Client: This site mixes greasy helical faces with acidic patches and exposed backbone. How does a binder cover the nonpolar parts while satisfying the polar groups between them? The target is the Shewanella transcription elongation factor GreAB, possibly just one domain, and I have a 77-residue minibinder.

Target: MPTKAQLMQQLQAMLSVQRQTALDAAQVAHNDATNEQSVAETQYDTIGLEAAYLAHGQSQRVADIDAILQQLASLLLRDFSSDDNIALTAIITLEGGMTCWLLPACGGYKLSNDNIIVITPQSPLGKKLDGAMVNDTLDDGRKIISIS

Starting binder: GDEDEDEAFEELIEKMIEQFEELLKSLKDNTPQSEAELEEYADVNDDNFAEEARDFAEDMYHFAKRLLRRYRRRNSQ

Predicted structure:
């Protein structure tokens, strides 16, 4: 089992790749927009208009990723024992073998070769788990097996 | 000159397309693929992030392919 620090690094690396790809794409679009032949051709096709639209979308994408990275960087990754209530940063295993990580963002992201699924407190599953304890049975019939 | 810059830029576009192909594969493998999966694990009002990531990556991939055709056409003339 990877540590929480290792899992967080994996999640942050995935987001960082997305961020860098958006930045690189914005640079390519900018280079085309300043190309003399491309400027002349803009009156005859829609590539220039699409480039401007996508550049705006990529800027918003970068901003959204940065906000998530800042949120994740501010988390204190707690260690939990079976005496603790489930709260943010807990890793929980449910009866049936599902393992999930309670985080404030990135719900549905899969880590550790799909062995761990991120869930958020406001999600249907997150609402069931937040504040619960090991050995509680959820209203969908699944028992909480472990916490870490 | 300008032809050399356009040929170098064509190669840059090709590399970017490869990066988006890898990113789309990673997003397919590591983020929710269906509304039902997303709805269980995320608040859909706050967490369209994964879907938006895939949509923009797809849009950028298709844009890059159209741009590549533009520069291949120029550089072959």
């Amino acid at each position: 089992m990877p540590t929480k620090a290792q899992l967080m690094q994996q999640l942050q690396a995935m987001l960082s790749v997305q961020r860098q790809t958006a930045l690189d794409a914005a640079q390519v679009a900018h280079n085309d927009a300043t190309n003399e032949q491309s400027v002349a051709e803009t009156q005859y096709d829609t590539i220039g208009l699409e480039a401007a639209y996508l550049a705006h979308g990529q800027s918003q994408r970068v901003a959204d990723i940065d906000a998530i990275l800042q949120q994740l960087a501010s988390l204190l990754l707690r260690d939990f024992s079976s005496d603790d209530n489930i709260a943010l940063t807990a890793i929980i295993t449910l009866e049936g073998g599902m393992t999930c990580w309670l985080l404030p963002a990135c719900g549905g992201y899969k880590l550790s070769n799909d062995n761990i699924i991120v869930i958020t407190p406001q999600s249907p599953l997150g609402k069931k788990l937040d504040g619960a304890m090991v050995n509680d049975t959820l209203d969908d019939g699944r028992k909480i097996i472990s916490i870490s | 000159g300008d032809e050399d810059e356009d040929e170098a830029f064509e190669e840059l576009i090709e590399k970017m397309i490869e990066q988006f192909e890898e990113l789309l594969k990673s997003l397919k493998d590591n983020t929710p693929q269906s509304e039902a999966e997303l709805e269980e694990y995320a608040d859909v009002n706050d967490d369209n992030f994964a879907e938006e990531a895939r949509d923009f990556a797809e849009d950028m991939y298709h844009f890059a392919k159209r741009l590549l055709r533009r520069y291949r056409r120029r550089n072959s003339q």

Consultant: We can compare each mutant with the current lead, beginning with that binder. All structures and binding outcomes here are predictions, with no measurements behind them.

Client: What does F9L/R66E/R74Y do?

Consultant: It ranks worse. On binder helix 1, leucine keeps Phe9's contact with target Asp32 but loses Val28 and Asn31. On helix 3, the arginines' salt bridges to target Glu50 and Glu41 vanish, along with Arg74's hydrogen bonds. Removing positive charge probably suits this acidic patch poorly.

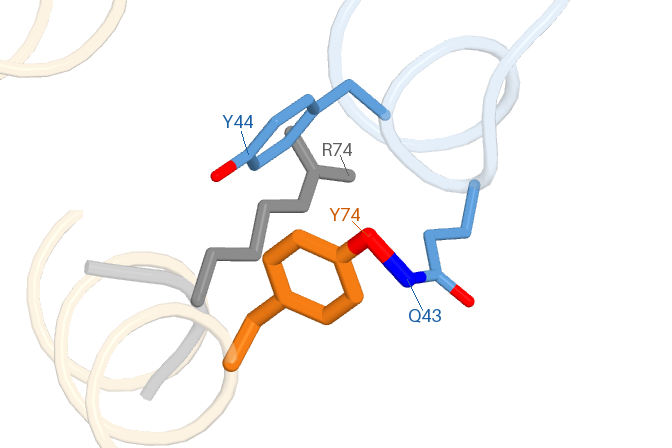
R74Y near target Gln43 and Tyr44, with the old binder laid onto the new pose, the old side chain gray, the new orange and target residues blue. These views use one predicted model apiece and draw its polar contacts as dashes; the description keeps to bonds found in a majority of the models.

Client: And F9S/L12I/L23H, all in helix 1?

Consultant: The modelled interaction gets much weaker. His23 still lies against target Gln18 and Thr21, but Ser9 and Ile12 lose steady contact, including with target Val28. That lost nonpolar packing is a plausible cause.

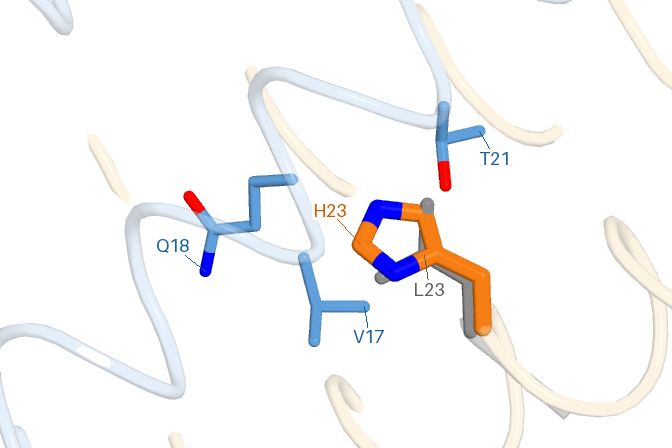
L23H beside target Val17, Gln18 and Thr21.

Client: What about S26Q/Y41V/M60D, one in each helix?

Consultant: It ranks better and becomes the current lead. Gln26 gains contact with target Val17. Val41 covers less than tyrosine but keeps target Ile117 and Ile119. Asp60 stays against target Leu54 and hydrogen-bonds to Gln58, where methionine only packed. The pose also shifts, and no single mutation can take the credit.

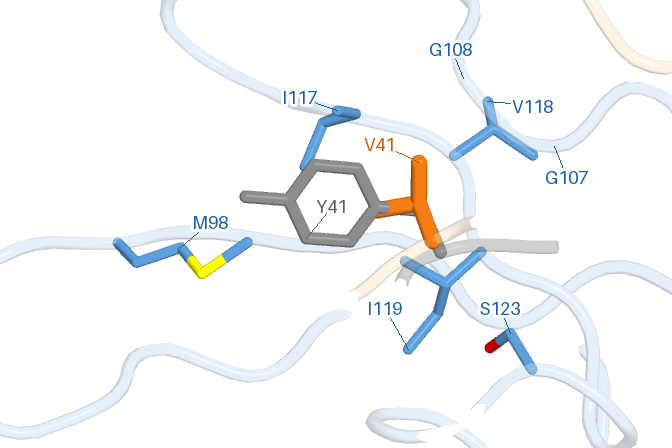
Y41V among target Met98, Ile117 and Ile119.

Client: How does E5Q/E37A/E40R fare?

Consultant: Far worse, and its placement on the target is unreliable. In the lead, Glu5 has no steady partner, but helix 2's Glu37 and Glu40 pair with target Lys110 and Arg142. Removing those acids and putting arginine near arginine may be responsible.

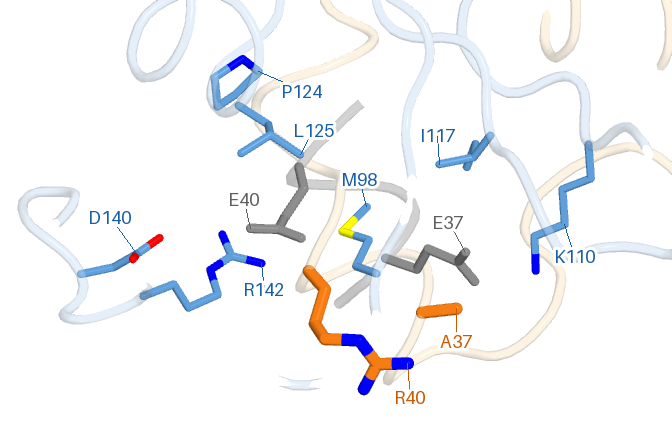
E40R and E37A, laid onto the earlier pose, near target Lys110, Leu125 and Arg142.

Client: And D43Y/R70F/Y71L?

Consultant: This is predicted to be very harmful, and the pose moves. Binder loop residue 43 trades its hydrogen bond to target Thr120 for contact with Pro124. On helix 3, Phe70 keeps target Ile47 but cannot reproduce arginine's polar links to Thr46 and Glu50, while Leu71 loses hold of Ile47.

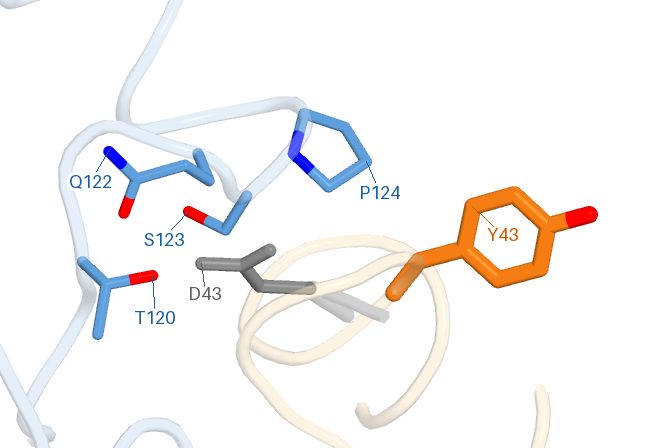
D43Y beside target Thr120, Gln122, Ser123 and Pro124.

Client: What happens with F20L/D43G/N48G/R70K?

Consultant: It ranks far worse. Lys70 preserves arginine's partners, so the cost probably lies elsewhere. Leu20 on helix 1 no longer reaches target Ala25 or Gln58. The loop glycines give up the bond to target Thr120 and the packing against Ile68, Cys106 and Tyr109.

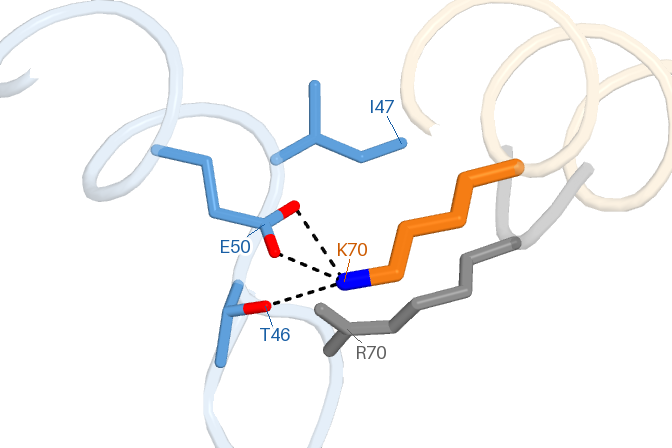
R70K with target Thr46, Ile47 and Glu50.

Client: And P32D/E40M/D43E, in and around helix 2?

Consultant: The modelled interaction becomes much weaker. Met40 loses glutamate's backbone bond to target Leu125 and salt bridge to Arg142. Binder Glu43 takes over both in a shifted pose, while residue 32 moves from target Gly108 to Lys110. Recovering those partners from another position apparently isn't enough.

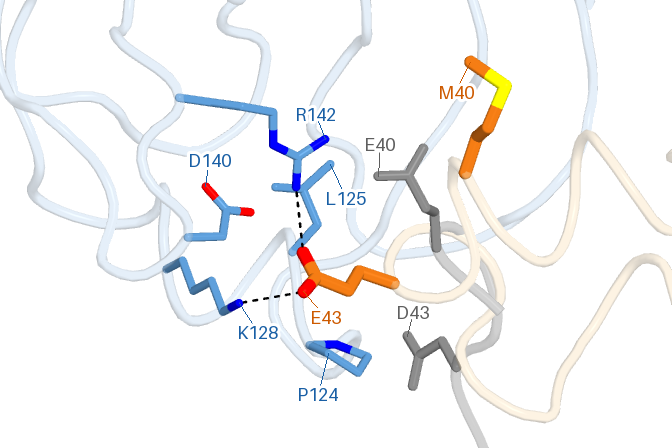
D43E and E40M near target Leu125, Lys128 and Arg142, with the old binder laid onto the new pose.

Client: How about L12I/F49L/D60E/Y71P?

Consultant: It ranks far worse, with an altered pose. Residue 12 stays marginal, and residue 49 moves from target Gly107 to Tyr109. The longer Glu60 loses the hydrogen bond to target Gln58. Pro71 loses target Ile47 and, lacking a backbone NH, may disturb helix 3.

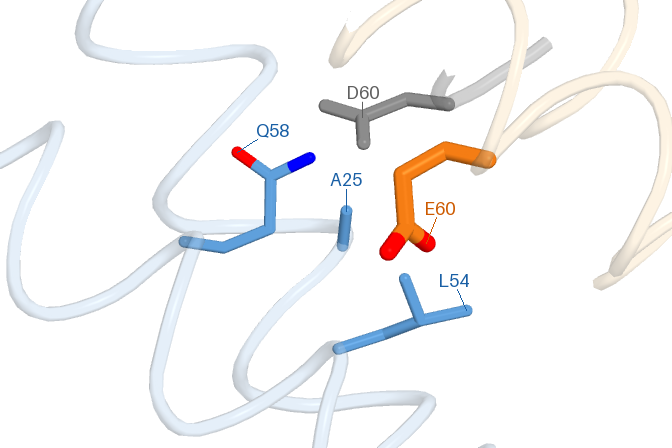
D60E near target Ala25, Leu54 and Gln58.

Client: And D43G/N48A/R54Y/D60Q?

Consultant: The set is predicted to be very harmful. Gln60 keeps aspartate's contacts, and binder position 54 has no steady partner either way. Suspicion falls on the loop: Gly43 and Ala48 only graze the target, and neighbouring Asp46 loses its hydrogen bonds to the target backbone.

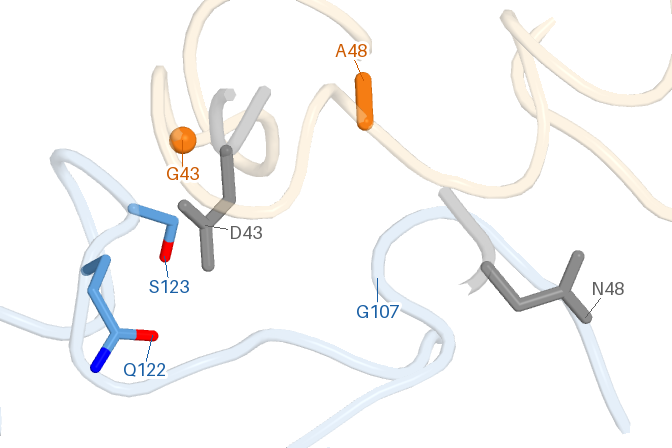
N48A and D43G near target Gly107, Gln122 and Ser123, with the old binder laid onto the new pose.

Client: What does L23I/A42N/N48R give?

Consultant: A much weaker modelled interaction. Ile23 loses target Gln18, and residue 42 remains peripheral. Arg48 keeps target Ile68 but loses Cys106 and Tyr109, perhaps because it fits poorly where the compact asparagine sits.

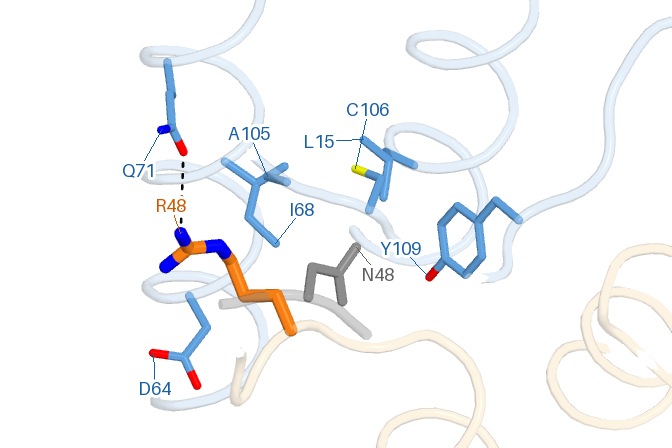
N48R among target Ile68, Cys106 and Tyr109.

Client: And M16Q/P32V/N48D?

Consultant: That ranks worse. Val32 gains a backbone hydrogen bond to target Gly108, but Asp48 loses asparagine's packing. On helix 1, polar Gln16 merely brushes target Ala25, Val28 and Leu54, a nonpolar patch that methionine probably suits better.

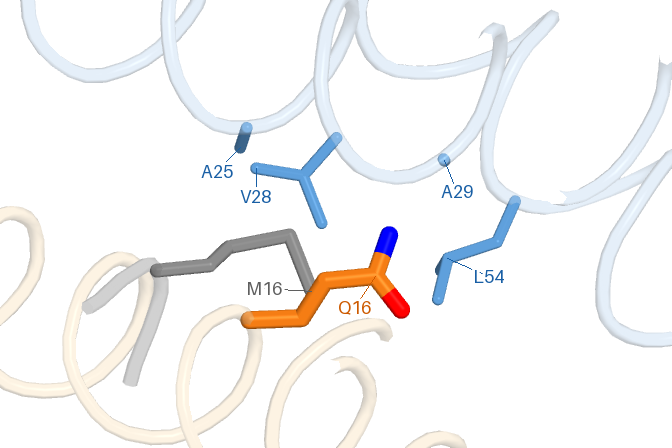
M16Q facing target Ala25, Val28, Ala29 and Leu54.

Client: What about M16V/D46H/F49H?

Consultant: The modelled interaction weakens. The shorter Val16 leaves that same patch for target Asp24. His46 loses aspartate's hydrogen bonds to the backbone of target Cys106 and Gly107, and His49 only skims Gly107, where phenylalanine packed.

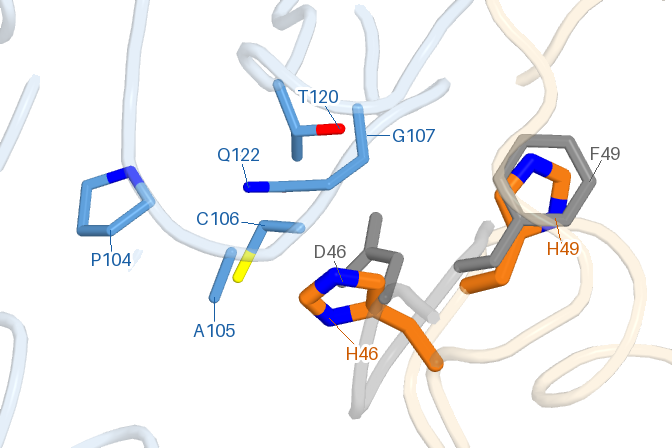
D46H and F49H near target Ala105, Cys106 and Gly107.

Client: And D43A/D46Y/R70A/R74Q?

Consultant: It ranks far worse, and the binder shifts. The loop aspartates' hydrogen bonds disappear, as do helix 3's salt bridges to target Glu50 and Asp45. Stripping polar links from both regions probably adds up.

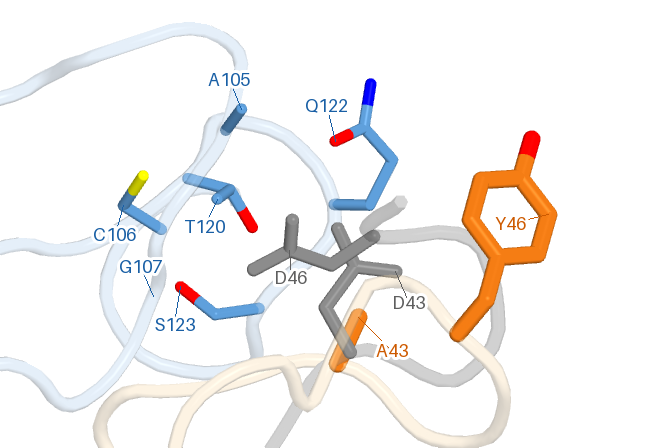
D43A and D46Y near target Cys106, Gly107, Thr120 and Gln122.

Client: How does E22K/T31V/P32V do?

Consultant: The modelled interaction gets stronger, making this the current lead. In the loop after helix 1, Val31 settles against target Gly108 and Tyr109, where threonine made only glancing contacts. Val32 adds packing with target Lys110 and Ile117 and a backbone bond to Gly108, plausibly using the NH that proline lacks. Lys22 just brushes target Thr21. P32V also appears in an earlier losing mutant, so it guarantees nothing alone.

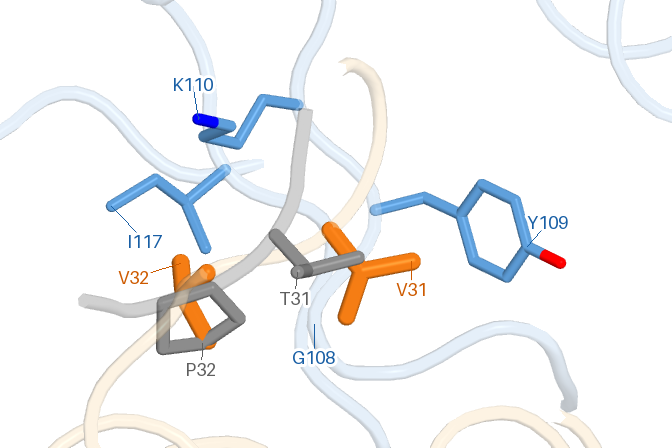
P32V and T31V beside target Gly108, Tyr109, Lys110 and Ile117.

Client: And E5R/E37L/D43G/A53Q?

Consultant: This is predicted to be helpful and becomes the current lead. Position 5 on helix 1, previously unengaged, now forms a salt bridge with target Glu41, a sensible charge match. Leu37 and Gln53 make faint contacts, while Gly43 gives up target Gln122. The gain belongs to the set, though it shows that glycine at 43 can be tolerated.

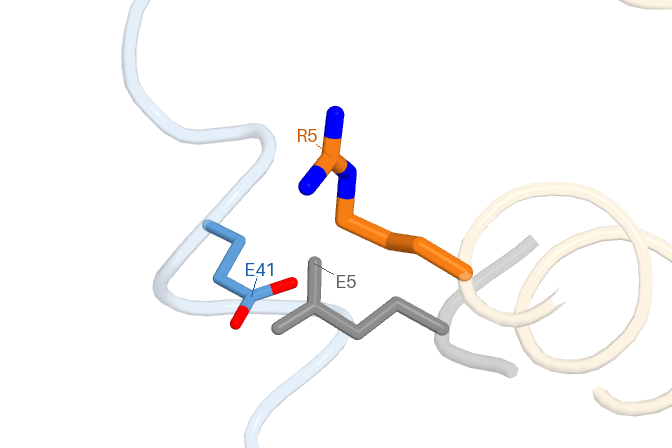
E5R with target Glu41.

Client: What about L12N/E40V/A42S/D60Y?

Consultant: It ranks far worse. Val40 reaches target Ile117 and Ile119 but loses the links to Ser123, Leu125 and Arg142. Tyr60 packs more broadly but loses the hydrogen bond to target Gln58. Asn12 bonds to target Asp32, and residue 42 moves from target Gly107 to Gln122. The new contacts apparently cannot replace the old polar ones.

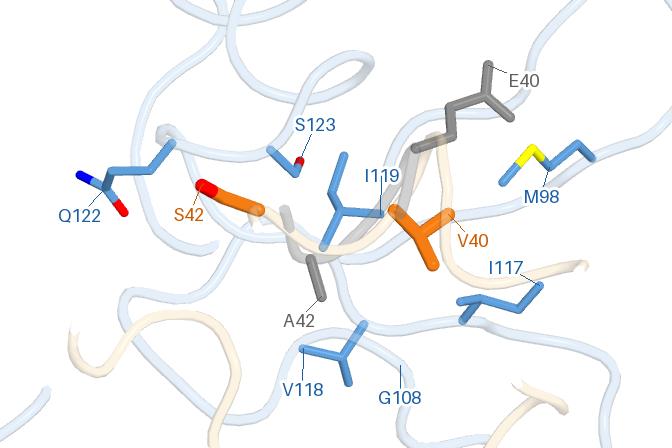
E40V and A42S near target Ile117, Ile119 and Gln122.

Client: And L12Y/M16Q/F63Y?

Consultant: The modelled interaction gets much weaker. Tyr12 loses target Val28 but bonds to the backbone of Ala51, and Tyr63 on helix 3 keeps target Glu50 and Leu54. Gln16 loses methionine's packing with target Val28, Leu54 and Ala55, a likely contributor.

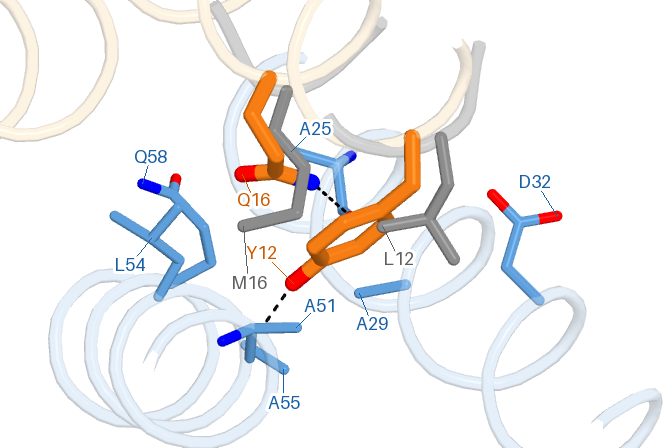
L12Y and M16Q among target Ala25, Ala29, Ala51 and Leu54.

Client: How about L12Y/L23F/V31T/R70K?

Consultant: It is predicted to be harmless, ranking about the same, so the lead stays. Tyr12 again bonds to target Ala51, and Phe23 extends beyond target Gln18 to Thr21, Arg61 and Ile65. Thr31 keeps valine's partners, while Lys70 retains target Glu50 but loses Ile47. The added contacts bring no net gain.

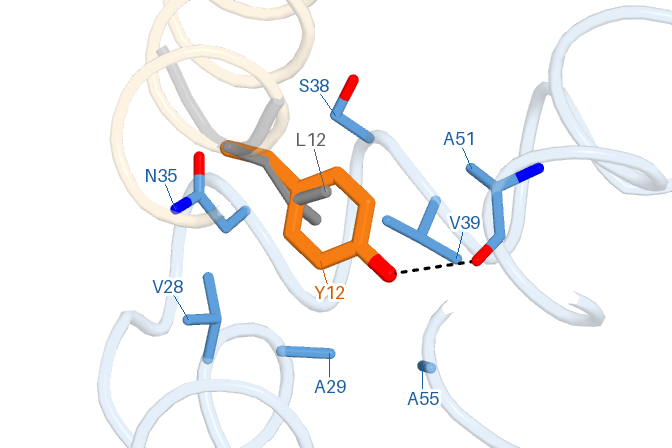
L12Y near target Val28, Ala29, Ala51 and Ala55.

Client: And L12Y/L23F/F63Y?

Consultant: That ranks far worse. Tyr12 and Phe23 pack much as in the previous mutant, though Tyr12 lacks its hydrogen bond. F63Y, shared with the mutant before that, is suspect but never isolated. Tyr63 keeps its packing and even bonds to target Glu50, so its contacts don't explain the drop. Elsewhere, hydrogen bonds to target Gln18 and Ser123 disappear.

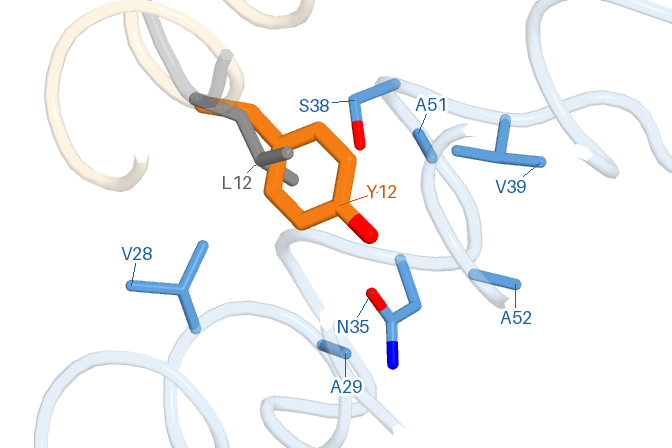
L12Y near target Val28, Ala29, Ala51 and Ala52.

Client: Which design is best overall?

Consultant: The one carrying S26Q/Y41V/M60D, E22K/T31V/P32V and E5R/E37L/D43G/A53Q. It ranks far better than the start, with a confidently predicted interface.

Final binder: GDEDRDEAFEELIEKMIEQFEKLLKQLKDNVVQSEALLEEVAGVNDDNFAEEQRDFAEDDYHFAKRLLRRYRRRNSQ

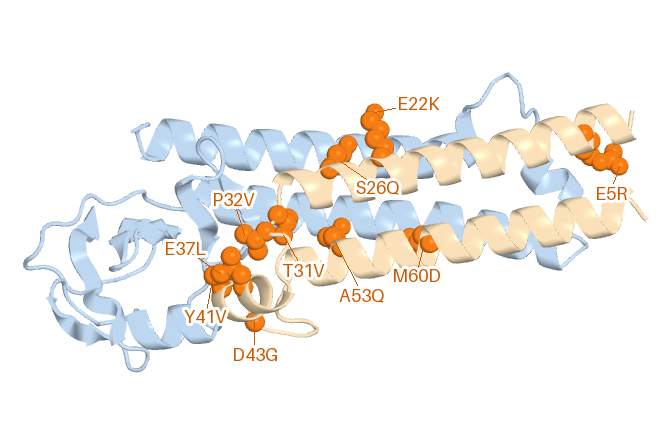
The final complex, with the target pale blue, the binder pale orange and side chains that differ from the start as orange spheres.

Client: So what does this target want from a binder?

Consultant: The predictions favor nonpolar side chains along its helices: binder Phe9, Met16, Phe20 and Phe63 cover the surface around target Val28, Ile47 and Leu54. They also favor compact valines at binder positions 31, 32 and 41 against the target's strands, with backbone hydrogen bonds from 32 and 41.

Around that packing, they favor matched polar groups. Binder Arg5, Arg70 and Arg74 meet target Glu41, Glu50 and Asp45, and lysine appears tolerable at 70. Binder Glu40 pairs with target Arg142, and binder Asp60 hydrogen-bonds to target Gln58.

Because the mutations come in groups, the warnings are inferences. The predictions argue against shrinking binder Phe9, making Met16 shorter or polar, adding a hydroxyl to Phe63, or removing the matched charges. Replacing binder Asp46 or Asn48 also always accompanies a worse ranking, although neither keeps a steady target contact in the final design.